The target was a MarR-family DNA-binding transcriptional regulator from Bacillota.

Target sequence: MQMKIEESLGFKLAKASQRMFGLFEDYLIRADITSKQNGAMLIIHEYPNLTQKEVANIQRVDQTTMGQIIDQLEKKQFVMRVKHPTDRRAYCLVLTDAGEDLITSLWADMKRCEATFLQKLNQDEIEQLFKLLDKIERE

Starting minibinder sequence: SEAVLETLRDQQREVRRRAYDAIEEMGLTPEQAQQVRRPALRAIRDKFLAIMGEQAELEKRGLFTEETQQRGFENALAAVLQLLAKAQEELQ

This is the structural model for those sequences.
């Protein structure tokens, strides 16, 4: 029985993913936010008016860690707490103007990292890759 | 009430999507797009926070209907699109 790690699809996908997100890490460092902070901002953008508890549940991060993430983002003026419209004792989370601008910029940066990651593929190969990944992921 | 809140979140995302599409169709520079996007996103946020409070009050009084919720969405969408149209005129 011959086992070659380079023939493992799981290993190939893990290494490809690590290379792609490694390119993105420099952008996160320049923006002075962590990957978890970026993830929280994406969730707050996608699902408006969530409480901290709800954001923590979606990101699968404990409440203490999420509290630290939100406090840091609020201190950096990317997130603010607004009064919850239906619960006087609660706050929901929204992005500030600066937070929305940052997420927009980081999304563009991620697309550039993807382009660099895919630079050895032609357009037909890139389209086929996405189709194959969609096919594998759905169902 | 939870189903109402989820519908309002879906509506807010739809208004935001429509706003992004409208901004993209303007053919603006990145800087101009940012100038238009900031007040639009702020307006959407503020309007839907107000709508959420208003719909909760209607539920409390037994006056909530799907019709009142749909009208709130349509009014918010119209207001945001008018804001964008005015912003486009001011850039030109």
């Amino acid at each position: 029985m011959q086992m070659k790690i380079e023939e493992s699809l799981g290993f190939k996908l893990a290494k490809a993913s690590q290379r792609m997100f490694g390119l993105f890490e420099d952008y996160l460092i320049r923006a002075d936010i962590t990957s978890k902070q970026n993830g929280a901002m994406l969730i707050i953008h996608e699902y408006p008016n969530l409480t901290q508890k709800e954001v923590a549940n979606i990101q699968r991060v404990d409440q203490t860690t999420m509290g630290q993430i939100i406090d840091q983002l609020e201190k950096k003026q990317f997130v603010m707490r607004v009064k919850h419209p239906t619960d006087r004792r609660a706050y929901c989370l929204v992005l500030t103007d600066a937070g929305e601008d940052l997420i927009t910029s980081l999304w563009a940066d991620m697309k550039r990292c993807e382009a660099t990651f895919l630079q050895k593929l032609n357009q037909d190969e890139i389209e086929q890759l996405f189709k194959l990944l969609d096919k594998i992921e759905r169902e | 009430s939870e189903a109402v809140l989820e519908t309002l979140r879906d509506q807010q995302r739809e208004v935001r999507r429509r706003a992004y599409d409208a901004i993209e169709e303007m053919g603006l520079t990145p800087e101009q797009a940012q100038q238009v996007r900031r007040p639009a996103l702020r307006a959407i946020r503020d309007k839907f926070l107000a709508i959420m409070g208003e719909q909760a009050e209607l539920e409390k009084r037994g006056l909530f209907t799907e019709e009142t919720q749909q009208r709130g969405f349509e009014n918010a969408l119209a207001a945001v699109l008018q804001l964008l149209a005015k912003a486009q005129e001011e850039l030109q």

All structures and binding changes described here were predicted by computation, not observed in experiments.

The first mutant carried threonine in place of the binder's Arg16 and lysine in place of Leu41, and its predicted binding was weaker than the starting design's. Arg16, on helix 1, had rested against target His45 and hydrogen-bonded to its backbone, while Leu41, on helix 2, had touched target Glu100. The mutant could not be placed reliably, and neither mutation could be blamed alone. The starting design remained the incumbent, the best so far.

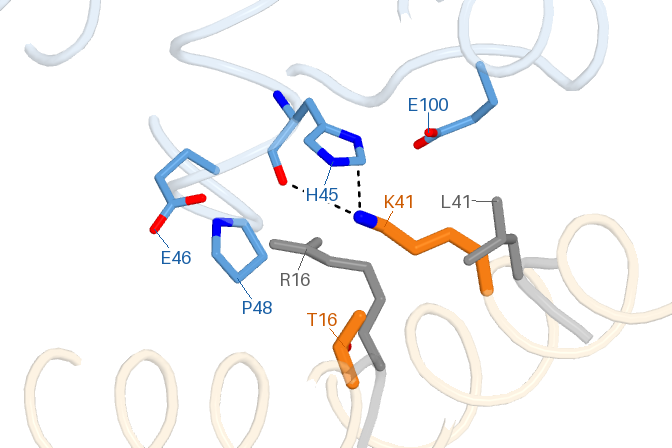
Threonine in place of Arg16 and lysine in place of Leu41, with old side chains gray, new ones orange, and target His45, Glu46, Pro48 and Glu100 blue. In every panel, a dashed line is a polar contact in that particular model; only those that persist from model to model count as bonds in the text.

The verdict on alanine in place of Arg9 was poorer predicted binding. This helix 1 arginine had formed a salt bridge with target Glu54 and a hydrogen bond to the backbone of target Pro48. No dependable pose emerged, plausibly because a methyl group can supply neither interaction.

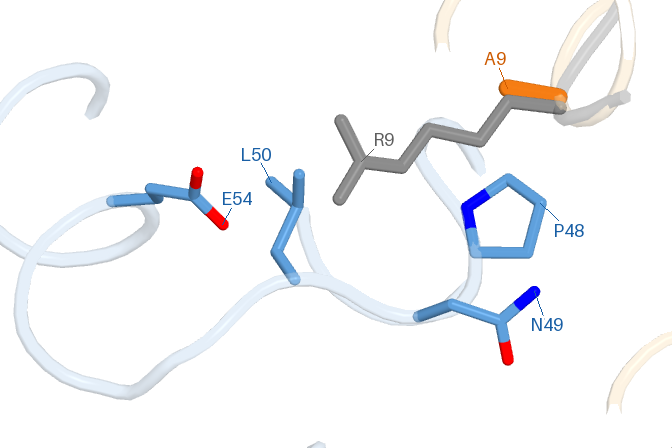
Alanine in place of Arg9, near target Pro48 and Glu54.

With glycine in place of Phe48 and arginine in place of Leu49, both on helix 2, predicted binding improved. Leucine had lain against target Asn49, Val82 and Pro85. Arginine still touched Val82 and added hydrogen bonds to target Asn49 and the Lys83 backbone, although binder Gln12 lost its own bond to Asn49. Position 48 made no lasting contact before or after. Arginine's nonpolar stem and polar tip seemed suited to this mixed surface, but the mutations were tested together, and both entered the incumbent.

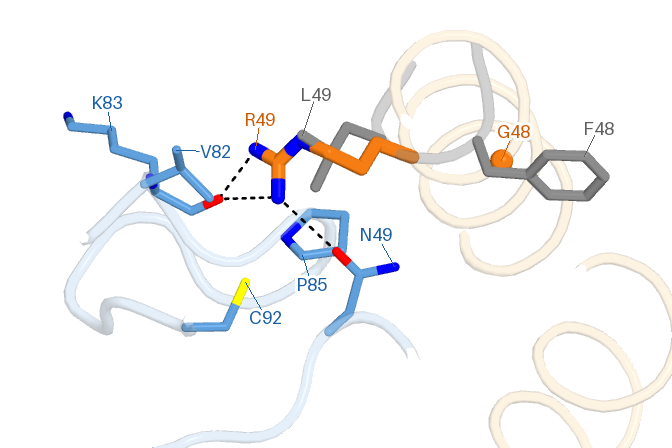
Glycine in place of Phe48 and arginine in place of Leu49, with target Asn49, Val82 and Lys83.

The mutant with asparagine in place of Arg9 and tyrosine in place of Ala56 was predicted to bind more weakly than the incumbent. Asn9 hydrogen-bonded to target Asn49 but gave up arginine's contacts with target Pro48 and Glu54. On helix 2, Tyr56 touched target Thr86, as alanine had. Added contacts from binder Leu5, Gln12 and Met52 did not rescue the pair. The missing salt bridge was a likely cause, consistent with the alanine result.

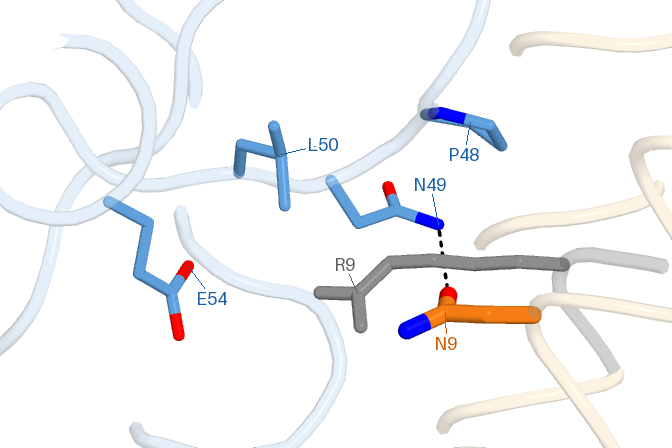
Asparagine in place of Arg9, near target Pro48, Asn49 and Glu54.

For histidine in place of Arg37, the result was far poorer predicted binding. This helix 2 arginine had only grazed target Asp101 and Thr104, yet the mutant had no reliable pose. Such light contacts did not explain the loss, though a mostly neutral histidine might have forfeited longer-range attraction to the acidic surface.

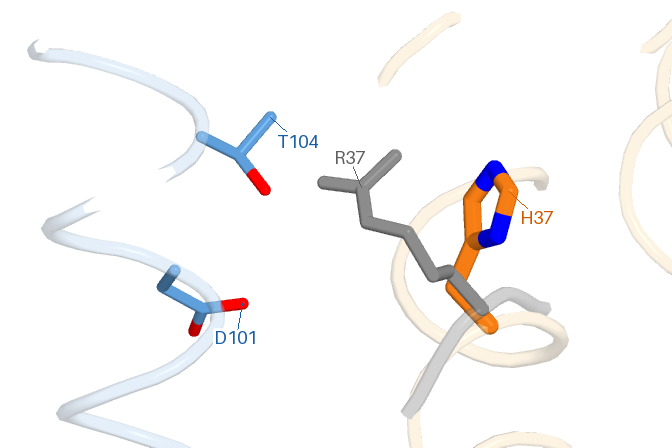
Histidine in place of Arg37, near target Asp101 and Thr104.

With asparagine in place of Arg45, on helix 2, modelled binding strengthened. Asparagine preserved the contact with target Val94, and its backbone gained a hydrogen bond to target Asn49. Binder Gln12 recovered its bond to that same residue, and Arg49 settled against it, while Arg9 traded contacts with target Pro48 and Asn49 for one with Leu50. The shorter side chain may have allowed a closer fit around this target loop. Asn45 was carried forward.

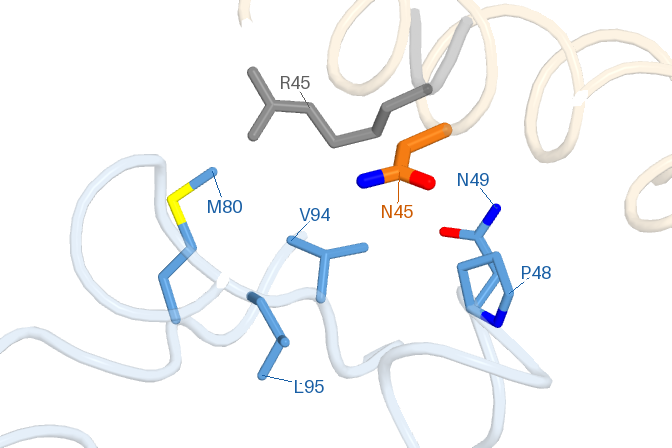
Asparagine in place of Arg45, near target Asn49 and Val94.

The next mutant had phenylalanine in place of Gln34, and its computed binding was far weaker than the incumbent's. Glutamine, on helix 2, had leaned on target Asp101 and hydrogen-bonded to it. No trustworthy pose was found, perhaps because a bulky nonpolar ring is a poor partner for a carboxylate.

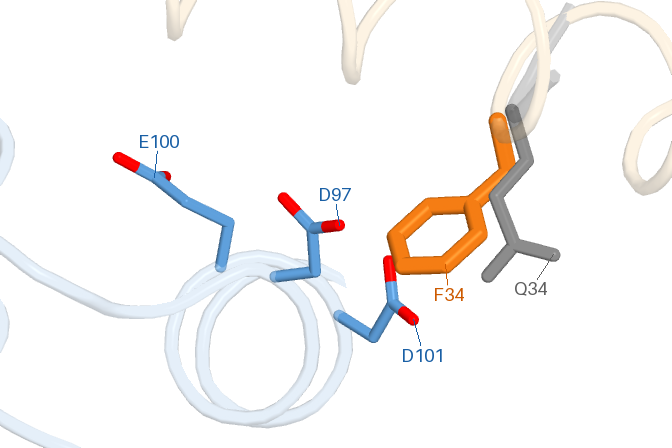
Phenylalanine in place of Gln34, overlaid on the earlier pose, near target Asp97, Glu100 and Asp101.

The bottom line on lysine in place of Arg42 was poorer predicted binding. The helix 2 arginine had packed against target Asp97 and formed a salt bridge with it. Lysine held no steady contact, and binder Gln34 lost its packing against target Asp101. Charge alone was apparently insufficient: arginine reaches farther, and its flat guanidinium group pairs well with a carboxylate.

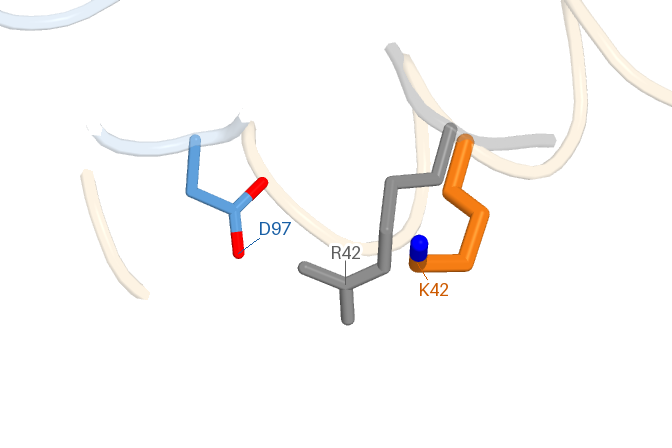
Lysine in place of Arg42, near target Asp97.

With tyrosine in place of Arg13 and methionine in place of Arg49, predicted binding weakened sharply. Arg13, on helix 1, had formed a salt bridge with target Glu46 and lain against Tyr47. Arg49 had hydrogen-bonded to target Asn49 and touched Val82 and Cys92. Tyrosine lacks the charge and methionine the hydrogen-bond donors, so either could have contributed, and the mutant's placement was too uncertain to say more.

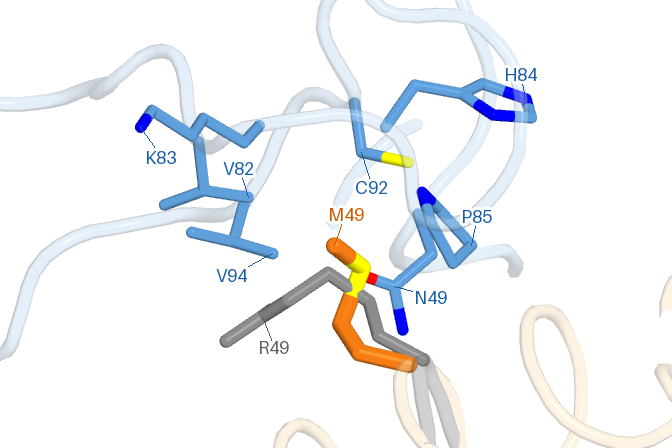
Methionine in place of Arg49, overlaid on the earlier pose, near target Asn49, Val82 and Cys92.

A mutant combining lysine in place of Arg13 with asparagine in place of Arg38 was predicted to bind far more weakly than the incumbent. Lys13 kept the salt bridge to target Glu46 but no longer touched Tyr47. On helix 2, Asn38 still met target Asp97, but a hydrogen bond replaced the salt bridge to Asp101. Binder Arg16 also lost its bridge to target Glu46, and Gln12 its bond to target Asn49. Weaker charge pairing on both helices probably mattered, though each mutation's share was unknown.

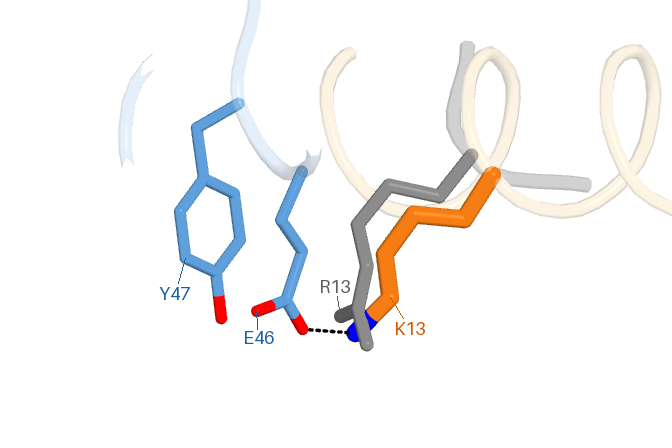
Lysine in place of Arg13, near target Glu46 and Tyr47.

For tyrosine in place of Arg13 together with alanine in place of Arg37, the prediction was much poorer binding. Arg13 had engaged target Glu46 and Tyr47, whereas Arg37 had merely brushed target Thr104. No credible pose resulted. Blaming tyrosine alone would have been hasty, since replacing Arg37 by itself had already been costly.

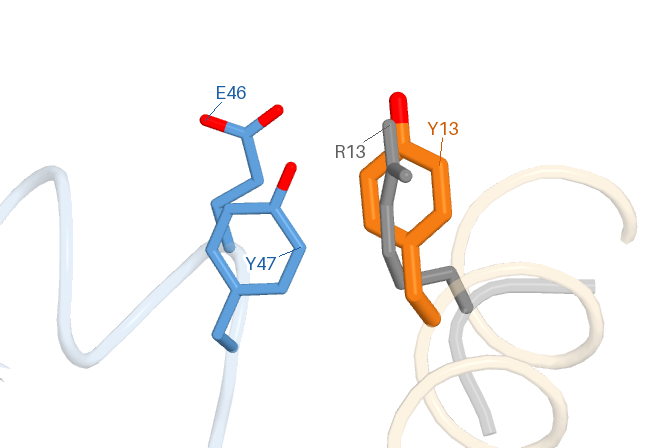
Tyrosine in place of Arg13, near target Glu46 and Tyr47.

With glycine in place of Gln12 and tryptophan in place of Arg13, computed binding fell steeply. Glycine had no side chain to bond with target Asn49, and tryptophan no charge to pair with target Glu46. Glycine might also have loosened helix 1, but without a reliable pose these remained inferences.

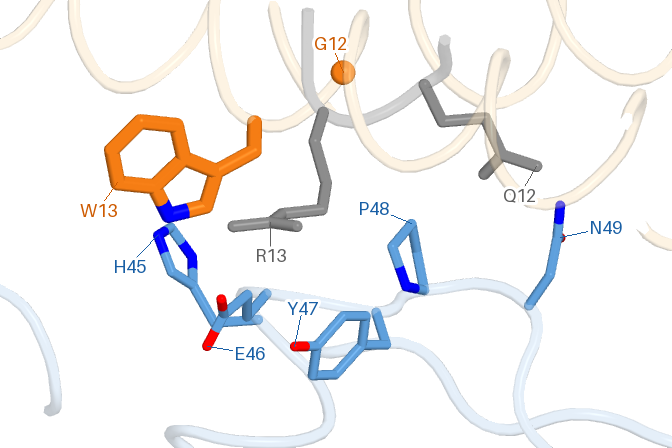
Glycine in place of Gln12 and tryptophan in place of Arg13, near target Glu46, Tyr47 and Asn49.

The mutant with serine in place of Leu41 had stronger predicted binding than the incumbent. Serine touched target Glu100, as leucine had, and the gains appeared nearby: binder Tyr20 hydrogen-bonded to Glu100 and met target His45, while Arg37 settled against target Thr104. Binder Arg16 lost a bond to the backbone of target Glu46. A small polar residue may have suited the glutamate better and left room for Tyr20. Ser41 joined the incumbent.

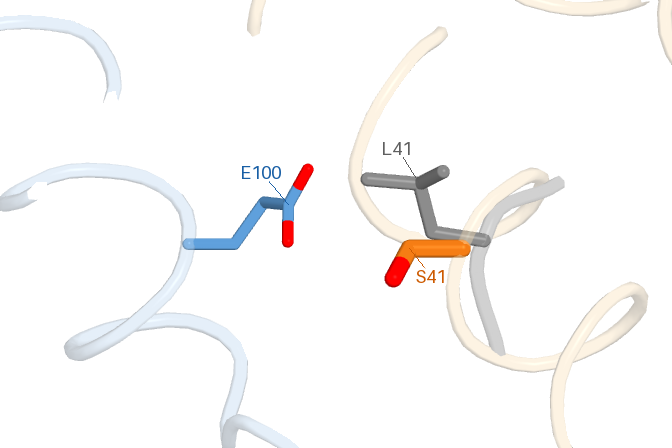
Serine in place of Leu41, near target Glu100.

The verdict on leucine in place of Arg49, restoring the starting residue, was poorer predicted binding. Leucine covered the same target residues, Asn49, Val82, Pro85 and Cys92, but could not hydrogen-bond to Asn49. A new contact between binder Ile44 and target Pro48 did not compensate. Because Gly48 stayed, this mutant isolated a benefit of arginine, probably from its polar tip.

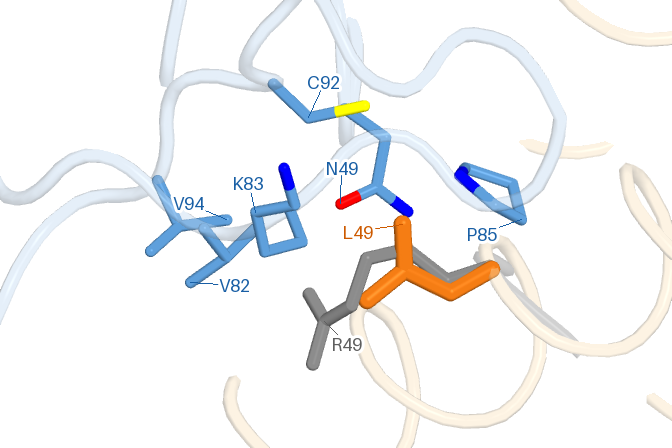
Leucine in place of Arg49, near target Asn49, Val82, Pro85 and Cys92.

With isoleucine in place of Arg49, modelled binding weakened greatly. Isoleucine still touched target Asn49, Val82 and Pro85, but lost both the hydrogen bond and the contact with Cys92. Its branching near the backbone may have made it a poorer fit than leucine.

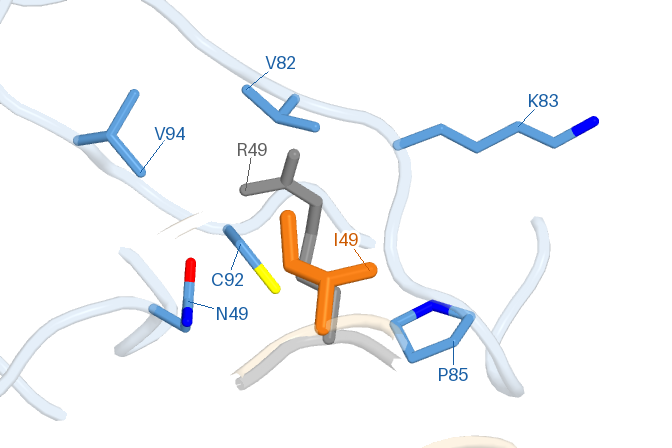
Isoleucine in place of Arg49, near target Asn49, Val82, Pro85 and Cys92.

Another mutant carried tyrosine in place of Arg9 and alanine in place of Arg13, and its expected binding was far below the incumbent's. Arg9 had paired with target Glu54 and touched Tyr47 and Leu50, while Arg13 had paired with target Glu46 and hydrogen-bonded to Tyr47. The complex could not be modelled with confidence, plausibly because neither replacement could sustain a salt bridge.

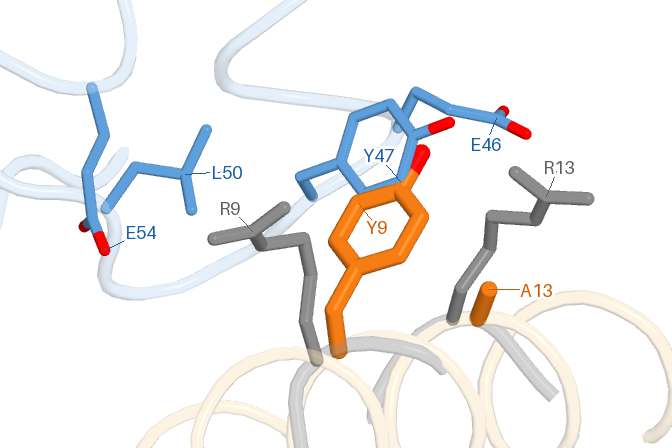
Tyrosine in place of Arg9 and alanine in place of Arg13, overlaid on the earlier pose, near target Glu46, Tyr47, Leu50 and Glu54.

For tyrosine in place of Phe64, predicted binding was essentially unaffected. Neither ring made lasting target contact from this binder loop, so the added hydroxyl presumably had little to act on. Binder Met52 lost a contact with target His84 at no evident cost. The incumbent kept Phe64.

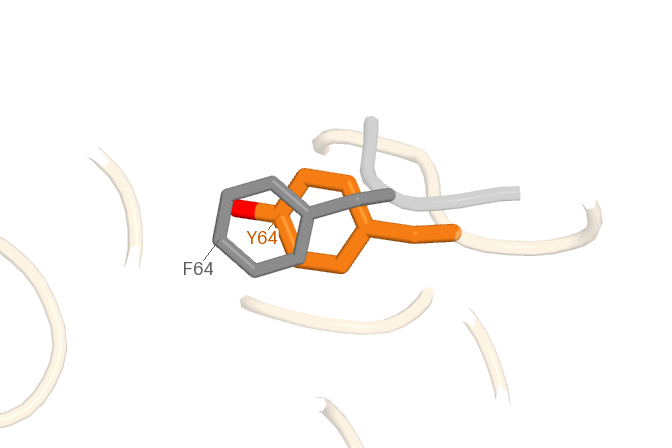
Tyrosine in place of Phe64, with no target residue close enough to draw.

The best design overall therefore carried Ser41, Asn45, Gly48 and Arg49. It had a confidently modelled interface and was predicted to bind far better than the start.

Final sequence: SEAVLETLRDQQREVRRRAYDAIEEMGLTPEQAQQVRRPASRAINDKGRAIMGEQAELEKRGLFTEETQQRGFENALAAVLQLLAKAQEELQ

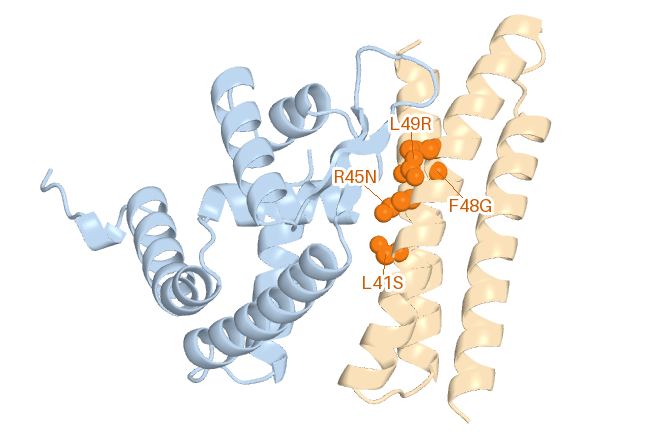
The final complex, with the target pale blue, the binder pale orange and the mutated side chains as orange spheres.

The predictions favored a binder that met this target's acidic residues with arginines. On helix 1, Arg9 paired with target Glu54, and Arg13, Arg16 and Arg17 with target Glu46. On helix 2, Arg38 paired with target Asp101 and Arg42 with target Asp97, while Arg37 mattered despite its modest contact. Hydrogen bonds came from Gln34 to target Asp101, from Tyr20 to target Glu100, and from Gln12, Arg49 and the Asn45 backbone to target Asn49. Smaller polar residues were preferred at binder positions 41 and 45, and a long side chain able both to pack and to hydrogen-bond at 49.

The predictions disfavored removing the salt-bridging arginines, although positions 13, 16 and 38 were changed only in double mutants and 17 never was. They also argued against phenylalanine at 34, histidine at 37, branched hydrophobic residues at 49, and even the seemingly conservative lysine at 42.